The target is a DUF1798 family protein from Bacillaceae.

Target sequence: MEKHKLKELTEQLYKYNNEAHETFLNHRETGEKGDFFLEVKPFADQIKIICDEWEPLAVKWALQEKPKNLHPMQICNTAENIQMVSIRAFFPESSLKRFISHIQSIDFILRRMLEELDRE

Starting antibody Fv, with heavy (H:) and light (L:) chains each numbered sequentially: VH: QVQLVQSGAEVKKPGASVKVSCKASGYNFTKAAYHWVRQAPGQGLEWIGYINGSDGGAYYNQKFKNRVTMTRDTSTSTAYMELSRLRSEDTAVYYCARIILRKGPKPTRKVIWGQGTTLTVSS VL: DIQMTQSPSSLSASVGDRVTITCKASQSLTLGGYNFLNWYQQKPGKAPKLLIYAASNLGSGVPSRFSGSGSGTDFTLTISPVQAEDFATYYCQQTADDPRTFGAGTKLELK

Here is the predicted structure of the unmutated complex.
């Protein structure tokens, strides 16, 4: 079912956002940059694969179910932002404040979606 | 095993410069940032800045503006901190440090410190 | 710069005691649910040792008698029970903003 698949993909993105957050904090502390081919690209590509399936399902769901304060534009922005943080997470010179702001914005939308999807 | 070995004690007059070295072994030098921290006699710890081992990018505490320069030599796995226009209040022990992640089911952090370099600035 | 205020500046304790050291920041150290606050132990003539990172996580090889708590601007290091090897000076450090400032230290002495 499309709603079950959407919940599954949303849970995966929620998990990856947390992984990006922890990845950045570790790289910031050690000063190590991520290896592009061994670390950055595989992580970013996996998130892109999920977003490519997730975004159209999430937009369709938002248009049909009209959940309160969850608009298609926020869903599109979330897909763009999680792909951006999936790369920036591996670079210690990324702005802490800006990175965390993106992590928080992504987290808010994905949590809201999961809450609404759990309502049936 | 990761080690940071610093250069020996220095005695300098006011107005001079000092360059402290920090040689890394037992780990990939270019994969980390190297922090510098000092401690004046009987005083607390003070963060000076860090240098990225890979590209040599450095950030300094503004308190030391235009008096501190951090460099590195990847061929010798050595980080350097140079402090110029020395004053008596620069008398301190200078430490280099790097953070590593200890691998495991729940990765934890550890800080590797150099042994410290004593700088004495007196007339 | 973020100022870090530690208290007390010194205290005396016996082996077996429970000791609490506090650290207050001039600005919140909590961002994204993460607390950018470390605790270090330093013995005379030695480099500091990381005890606690992110306010509450034990550093590698640190015994569980050390614990950290707090958020926002108020943080606490607890040692329970105090052991003979714990008589040292303790520093908090914020890592939320540069320069990464330290507290002035708390000296724990044998009573």
């Amino acid at each position: 079912m499309e709603k079950h698949k959407l919940k599954e993909l949303t849970e995966q993105l929620y998990k990856y956002n947390n992984e990006a957050h922890e990845t950045f904090l570790n790289h910031r502390e050690t000063g190590e940059k991520g290896d592009f081919f061994l670390e950055v690209k595989p992580f970013a590509d996996q998130i892109k694969i999920i977003c490519d399936e997730w975004e159209p399902l999430a937009v369709k769901w938002a248009l049909q179910e009209k959940p309160k304060n969850l608009h298609p534009m926020q869903i599109c922005n979330t897909a763009e932002n999680i792909q951006m943080v999936s790369i920036r997470a591996f670079f210690p010179e990324s702005s802490l404040k800006r990175f965390i702001s993106h992590i928080q914005s992504i987290d808010f939308i994905l949590r809201r979606m999961l809450e609404e999807l759990d309502r049936e | 095993q990761v080690q940071l070995v610093q250069s020996g004690a220095e005695v300098k007059k006011p107005g001079a410069s000092v360059k402290v070295s920090c040689k890394a072994s037992g780990y990939n030098f270019t994969k980390a940032a190297y922090h510098w921290v000092r401690q004046a006699p009987g005083q607390g710890l003070e963060w000076i800045g860090y240098i990225n081992g890979s590209d040599g990018g450095a950030y300094y505490n503004q308190k030391f503006k235009n008096r501190v320069t951090m460099t590195r030599d990847t061929s010798t796995s050595t980080a350097y901190m140079e402090l110029s226009r020395l004053r008596s209040e620069d008398t301190a022990v200078y430490y280099c440090a790097r953070i590593i992640l200890r691998k495991g089911p729940k990765p934890t952090r550890k800080v590797i410190w150099g042994q410290g370099t004593t700088l004495t600035v007196s007339s | 710069d973020i100022q870090m205020t530690q208290s007390p500046s010194s205290l005396s304790a016996s082996v077996g005691d429970r000791v609490t050291i506090t650290c207050k920041a001039s600005q919140s150290l909590t961002l994204g649910g993460y607390n950018f606050l470390n605790w270090y132990q330093q013995k005379p003539g030695k480099a500091p040792k990381l005890l606690i990172y992110a306010a509450s996580n034990l550093g590698s090889g640190v015994p569980s008698r050390f614990s950290g708590s707090g958020s926002g601007t108020d943080f606490t290091l607890t040692i329970s029970p105090v052991q003979a090897e714990d008589f040292a000076t303790y520093y908090c450090q914020q890592t939320a903003d540069d320069p990464r400032t330290f507290g002035a230290g708390t000296k724990l002495e044998l009573k």

All structures and binding effects described here are computed rather than measured.

L:Phe36, in CDR-L1, rests against target Leu25 and Leu96. Does L:F36L leave predicted affinity intact?

Result: Yes, it is about the same, and the baseline (the best design so far) stays. Leucine keeps the contact with target Leu25 but not Leu96. Elsewhere, CDR-L1 gains two hydrogen bonds while the heavy chain loses polar contacts, changes that may offset each other.

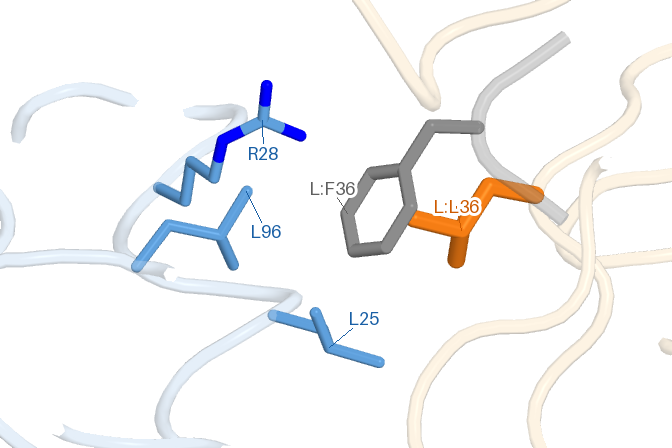
L:F36L with the old side chain in gray, the new one in orange, and target Leu25, Arg28 and Leu96 in blue. In every panel, a dashed line is a polar contact in that particular model; the text goes by what most predictions agree on, which may be fewer bonds.

L:Tyr34, in the same loop, lies against target Leu25. Does L:Y34F reduce predicted affinity?

Result: No, it seems steady, and the baseline stays. Phenylalanine still meets target Leu25, suggesting that the tyrosine hydroxyl adds little.

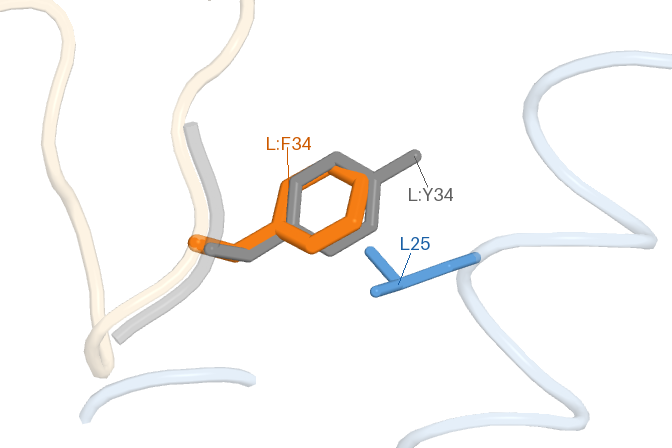
L:Y34F beside target Leu25.

L:Gly32, in CDR-L1, only grazes target His21, Ile100 and Gln104. Claim: the L:G32A variant is a better predicted binder than the baseline. Agree or disagree?

Result: Disagree; it is about equal and is not kept. The added methyl group touches target Gln104, apparently to little effect.

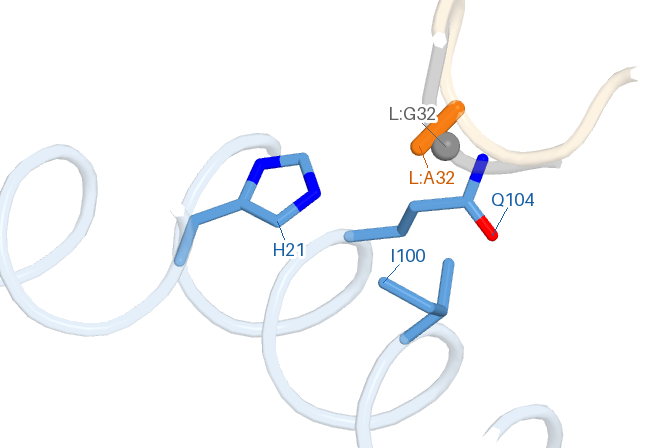
L:G32A with target His21, Ile100 and Gln104.

L:Asp97, in CDR-L3, has marginal contact with target Arg28. Assume L:D97E is introduced. Is binding predicted to drop?

Result: No, it is predicted to stay level, and aspartate remains. The longer acid still hardly reaches target Arg28.

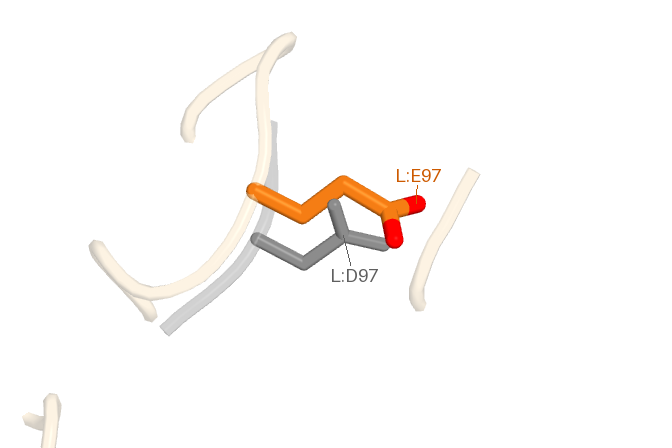
L:D97E, with no target residue close enough to be drawn.

L:Ala96, in CDR-L3, just brushes target Arg28 and Leu96. L:A96Y: good idea or bad idea for binding?

Result: Good idea; predicted affinity rises, and this variant becomes the baseline. L:Tyr96 hydrogen-bonds to target Arg28 through its backbone and packs against target Lys97. The larger side chain may fill spare room and help position the backbone.

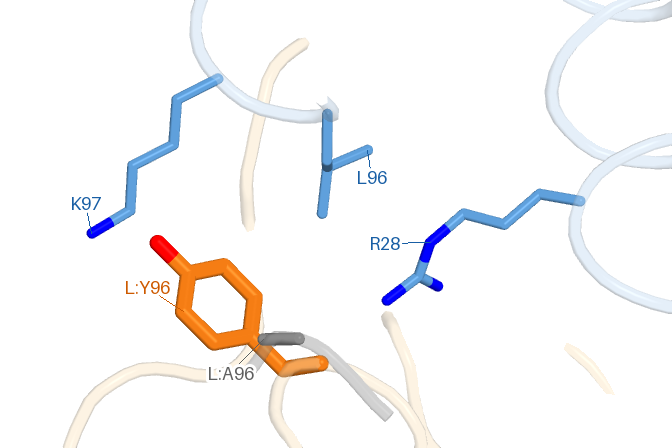
L:A96Y with target Arg28, Leu96 and Lys97.

With L:Tyr96 in place, L:Phe36 still contacts target Leu25 and Leu96. Does L:F36L leave predicted affinity intact on this baseline?

Result: No, it drops sharply, so phenylalanine stays. Leucine again holds only target Leu25. CDR-L1 gains contacts around target His21 and Glu22, but L:Leu31 and L:Tyr96 both lose target Lys97. The phenyl ring may support the arrangement around L:Tyr96, which would explain why the same swap fares differently in two backgrounds.

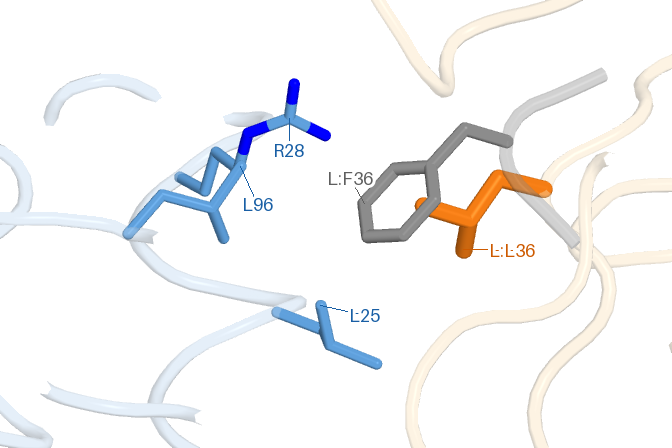
L:F36L near target Leu25, Arg28 and Leu96.

L:Tyr34 sits against target Leu25. Does L:Y34M reduce predicted affinity?

Result: Yes, it decreases, and the swap is dropped. Methionine still reaches target Leu25, but H:Arg109 loses its hydrogen bond to target Asn26. A flexible chain may seat the antibody less well than a flat ring.

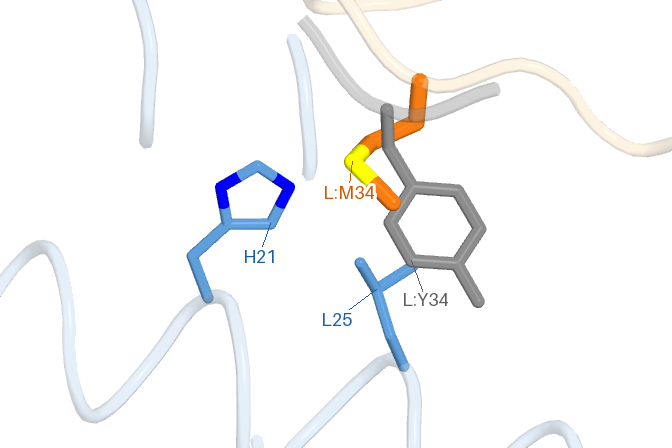
L:Y34M with target His21 and Leu25.

H:Leu101, in CDR-H3, packs against target Asn26 and Thr30. Claim: the H:L101I variant is a better binder than the baseline. Agree or disagree?

Result: Agree, it is predicted to bind better and becomes the baseline. Isoleucine touches the same two residues, so the contacts do not explain the gain. Branching closer to the backbone may improve the fit or steady the loop.

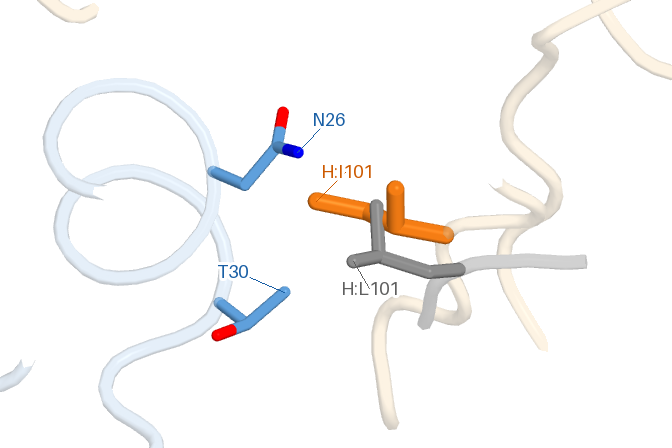
H:L101I beside target Asn26 and Thr30.

H:Tyr59, in CDR-H2, scarcely reaches target Glu93. Assume H:Y59R is introduced. Is binding predicted to drop?

Result: No, it is predicted to rise, and the swap joins the baseline. Arginine makes no lasting target contact. Longer-range attraction to target Glu93 is a plausible but unconfirmed reason.

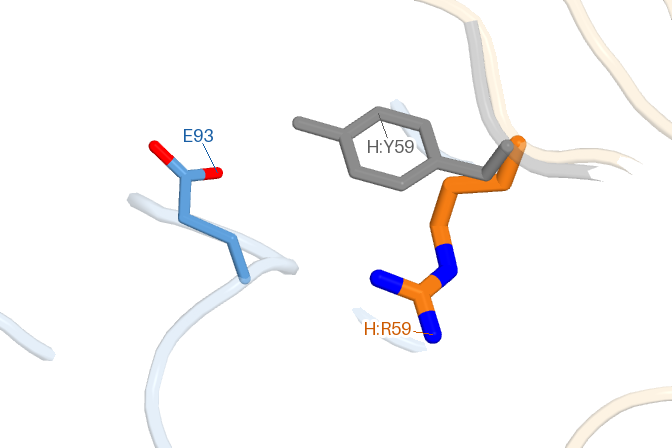
H:Y59R near target Glu93.

L:Gly32 makes only glancing contact with target His21, Ile100 and Gln104. L:G32Y: good idea or bad idea for binding?

Result: Neither, really. Predicted binding holds steady, and glycine stays. Tyrosine lies across target His21, Ile100, Ile103 and Gln104 and hydrogen-bonds to target Asp107. Meanwhile, target Glu29 gains packing from H:Ile101 but loses it from H:Arg109 and L:Thr95, which may cancel any benefit.

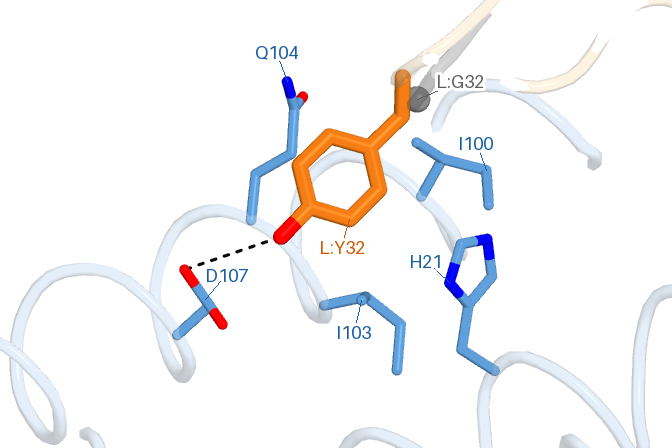
L:G32Y with target His21, Ile100, Ile103, Gln104 and Asp107.

H:Tyr50, in CDR-H2, rests on Gly31 in a target loop. Does H:Y50H leave predicted affinity intact?

Result: No, it drops, so tyrosine stays. Histidine finds no stable contact, and its surroundings rearrange. H:Ala33 gains a backbone hydrogen bond with target Thr30, but H:His35 loses its bond there, H:Arg109 loses its salt bridge to target Glu29, and L:Arg100 sits near the like charge of target Arg28. The larger ring probably helps hold this loop in place.

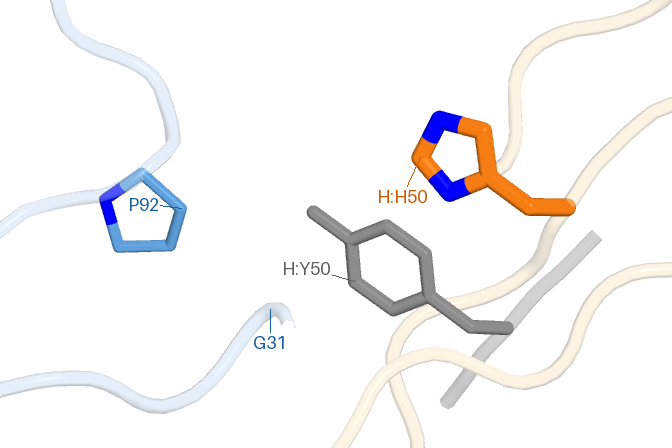
H:Y50H with target Gly31 and Pro92.

L:Leu31, in CDR-L1, contacts target Leu96, Lys97 and Ile100. Does L:L31D reduce predicted affinity?

Result: No, it seems steady, and the baseline stays. Aspartate gives up target Leu96, keeps target Ile100 and forms a salt bridge with target Lys97. The charge pair may repay the lost hydrophobic contact.

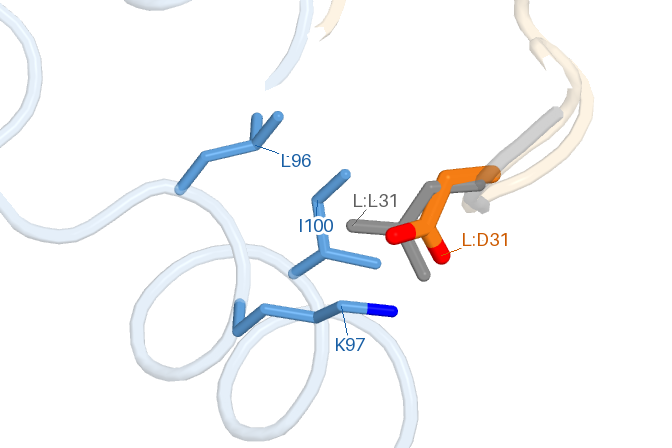
L:L31D beside target Leu96, Lys97 and Ile100.

L:Tyr34 still has target Leu25 as its partner. Claim: the L:Y34L variant is a better binder than the baseline. Agree or disagree?

Result: Disagree; it is predicted to bind worse and is not kept. Leucine meets target Leu25, but L:Thr95 loses its hydrogen bond and packing with target Glu29. Since phenylalanine is tolerated while methionine and leucine are not, an aromatic ring seems to matter more than hydrophobicity alone.

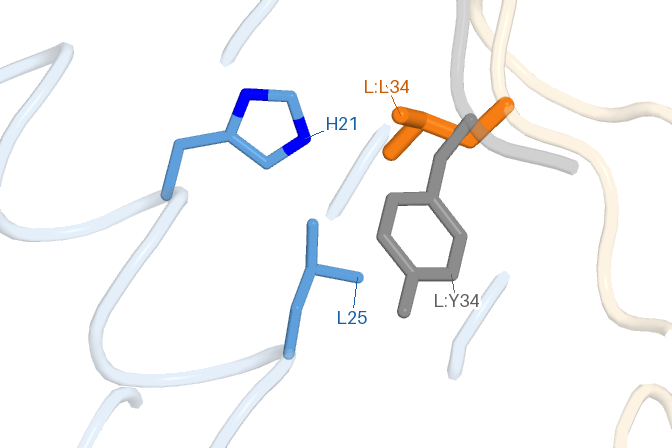
L:Y34L with target His21 and Leu25.

L:Asp98, in CDR-L3, has no consistent contact with the target. Assume L:D98R is introduced. Is binding predicted to drop?

Result: No, it is predicted to stay level, and the baseline is unchanged. L:Arg98 and H:Arg59 both form salt bridges with target Glu93, and H:Tyr50 hydrogen-bonds to it. The cost of stripping water from these groups may use up the gain.

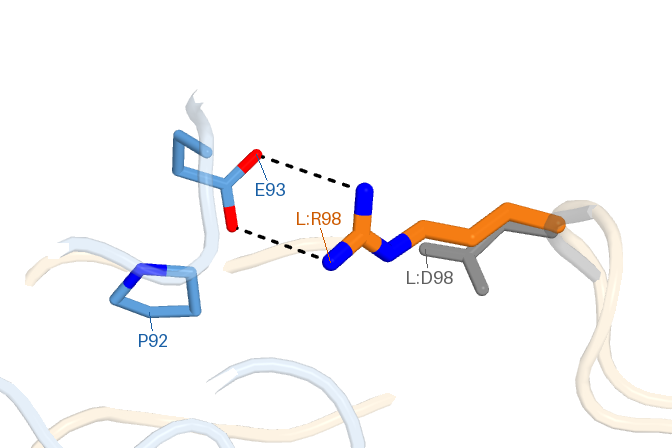
L:D98R near target Pro92 and Glu93.

L:Asp97 remains at the fringe of target Arg28. L:D97N: good idea or bad idea for binding?

Result: Neither; predicted binding holds steady, and aspartate stays. Asparagine also only grazes target Arg28. Together with the glutamate variant, this suggests that neither the negative charge nor the exact length matters much here.

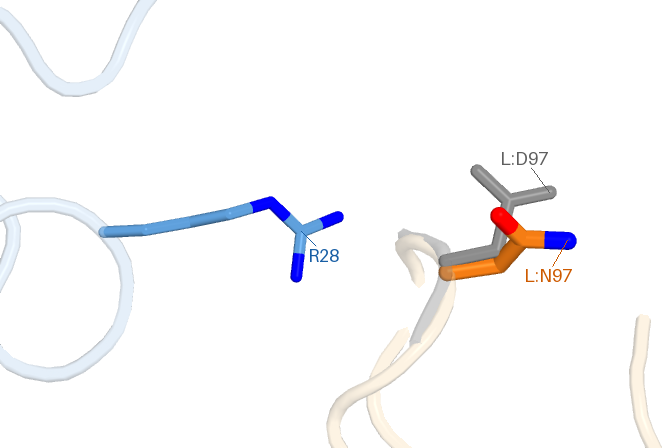
L:D97N near target Arg28.

On the current baseline, L:Tyr96 leans on target Leu96 and makes a backbone hydrogen bond to target Arg28. Does L:Y96Q leave predicted affinity intact?

Result: Yes, it is intact, and the baseline keeps tyrosine. Glutamine loses the packing but preserves the hydrogen bond. That bond, which alanine lacks in the models, may matter more than the ring.

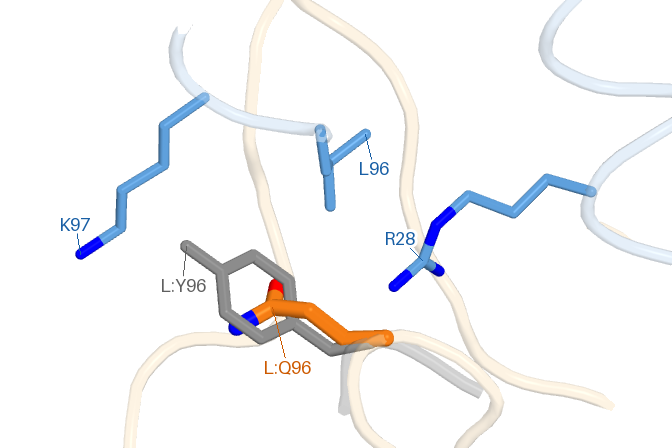
L:Y96Q with target Arg28, Leu96 and Lys97.

H:Ile101 lies against target Asn26 and Thr30. Does H:I101E reduce predicted affinity?

Result: Yes, it decreases, so isoleucine stays. Glutamate touches the same residues, but H:Arg109 loses its hydrogen bond to target Asn26. A negative charge is probably costly in this packed spot near target Glu29.

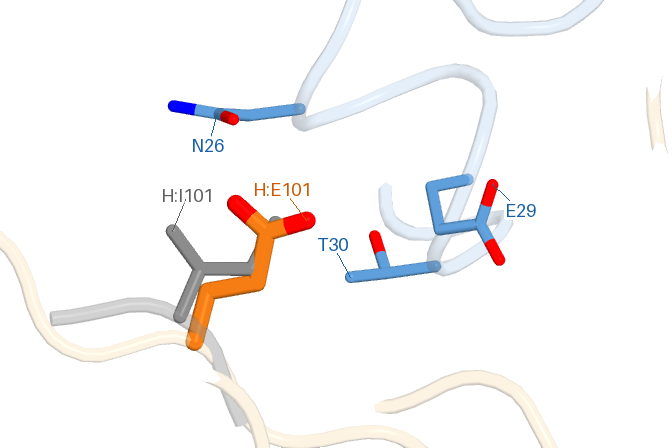
H:I101E with target Asn26, Glu29 and Thr30.

The best design overall carries L:A96Y + H:L101I + H:Y59R and is predicted to bind far better than the start, with a confidently modelled interface.

Final sequence: VH: QVQLVQSGAEVKKPGASVKVSCKASGYNFTKAAYHWVRQAPGQGLEWIGYINGSDGGARYNQKFKNRVTMTRDTSTSTAYMELSRLRSEDTAVYYCARIIIRKGPKPTRKVIWGQGTTLTVSS VL: DIQMTQSPSSLSASVGDRVTITCKASQSLTLGGYNFLNWYQQKPGKAPKLLIYAASNLGSGVPSRFSGSGSGTDFTLTISPVQAEDFATYYCQQTYDDPRTFGAGTKLELK

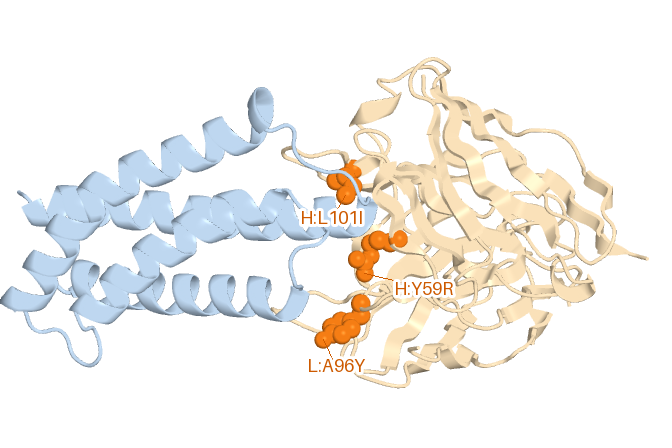
The final complex, with the target in pale blue, the binder in pale orange and side chains that differ from the start as orange spheres.

The predictions favor a binder that grips the target helix from Leu25 to Thr30 and the loop after it. Target Glu29 takes a salt bridge from H:Arg109 and hydrogen bonds from L:Asn38 and L:Thr95, while target Arg28 bonds to the backbones of L:Thr95 and L:Tyr96. Along the loop, H:Arg98 pairs with target Glu32 and H:Asp55 with target Lys33. Apart from L:Tyr96, these residues are never swapped, so their roles rest on modelled contacts alone.

Around this polar core, the predictions favor an aromatic ring at L:34 against target Leu25, phenylalanine at L:36 spanning target Leu25 and Leu96, and tyrosine at H:50 over target Gly31. They also prefer isoleucine at H:101, arginine at H:59 near target Glu93, and tyrosine or glutamine at L:96.

The swaps to avoid are those that remove the ring at L:34, shrink H:Tyr50 to histidine, put an acid at H:101, or pair leucine at L:36 with L:Tyr96. Positions L:31, L:32, L:97 and L:98 tolerate the swaps tried, but new contacts there bring no clear gain in predicted affinity.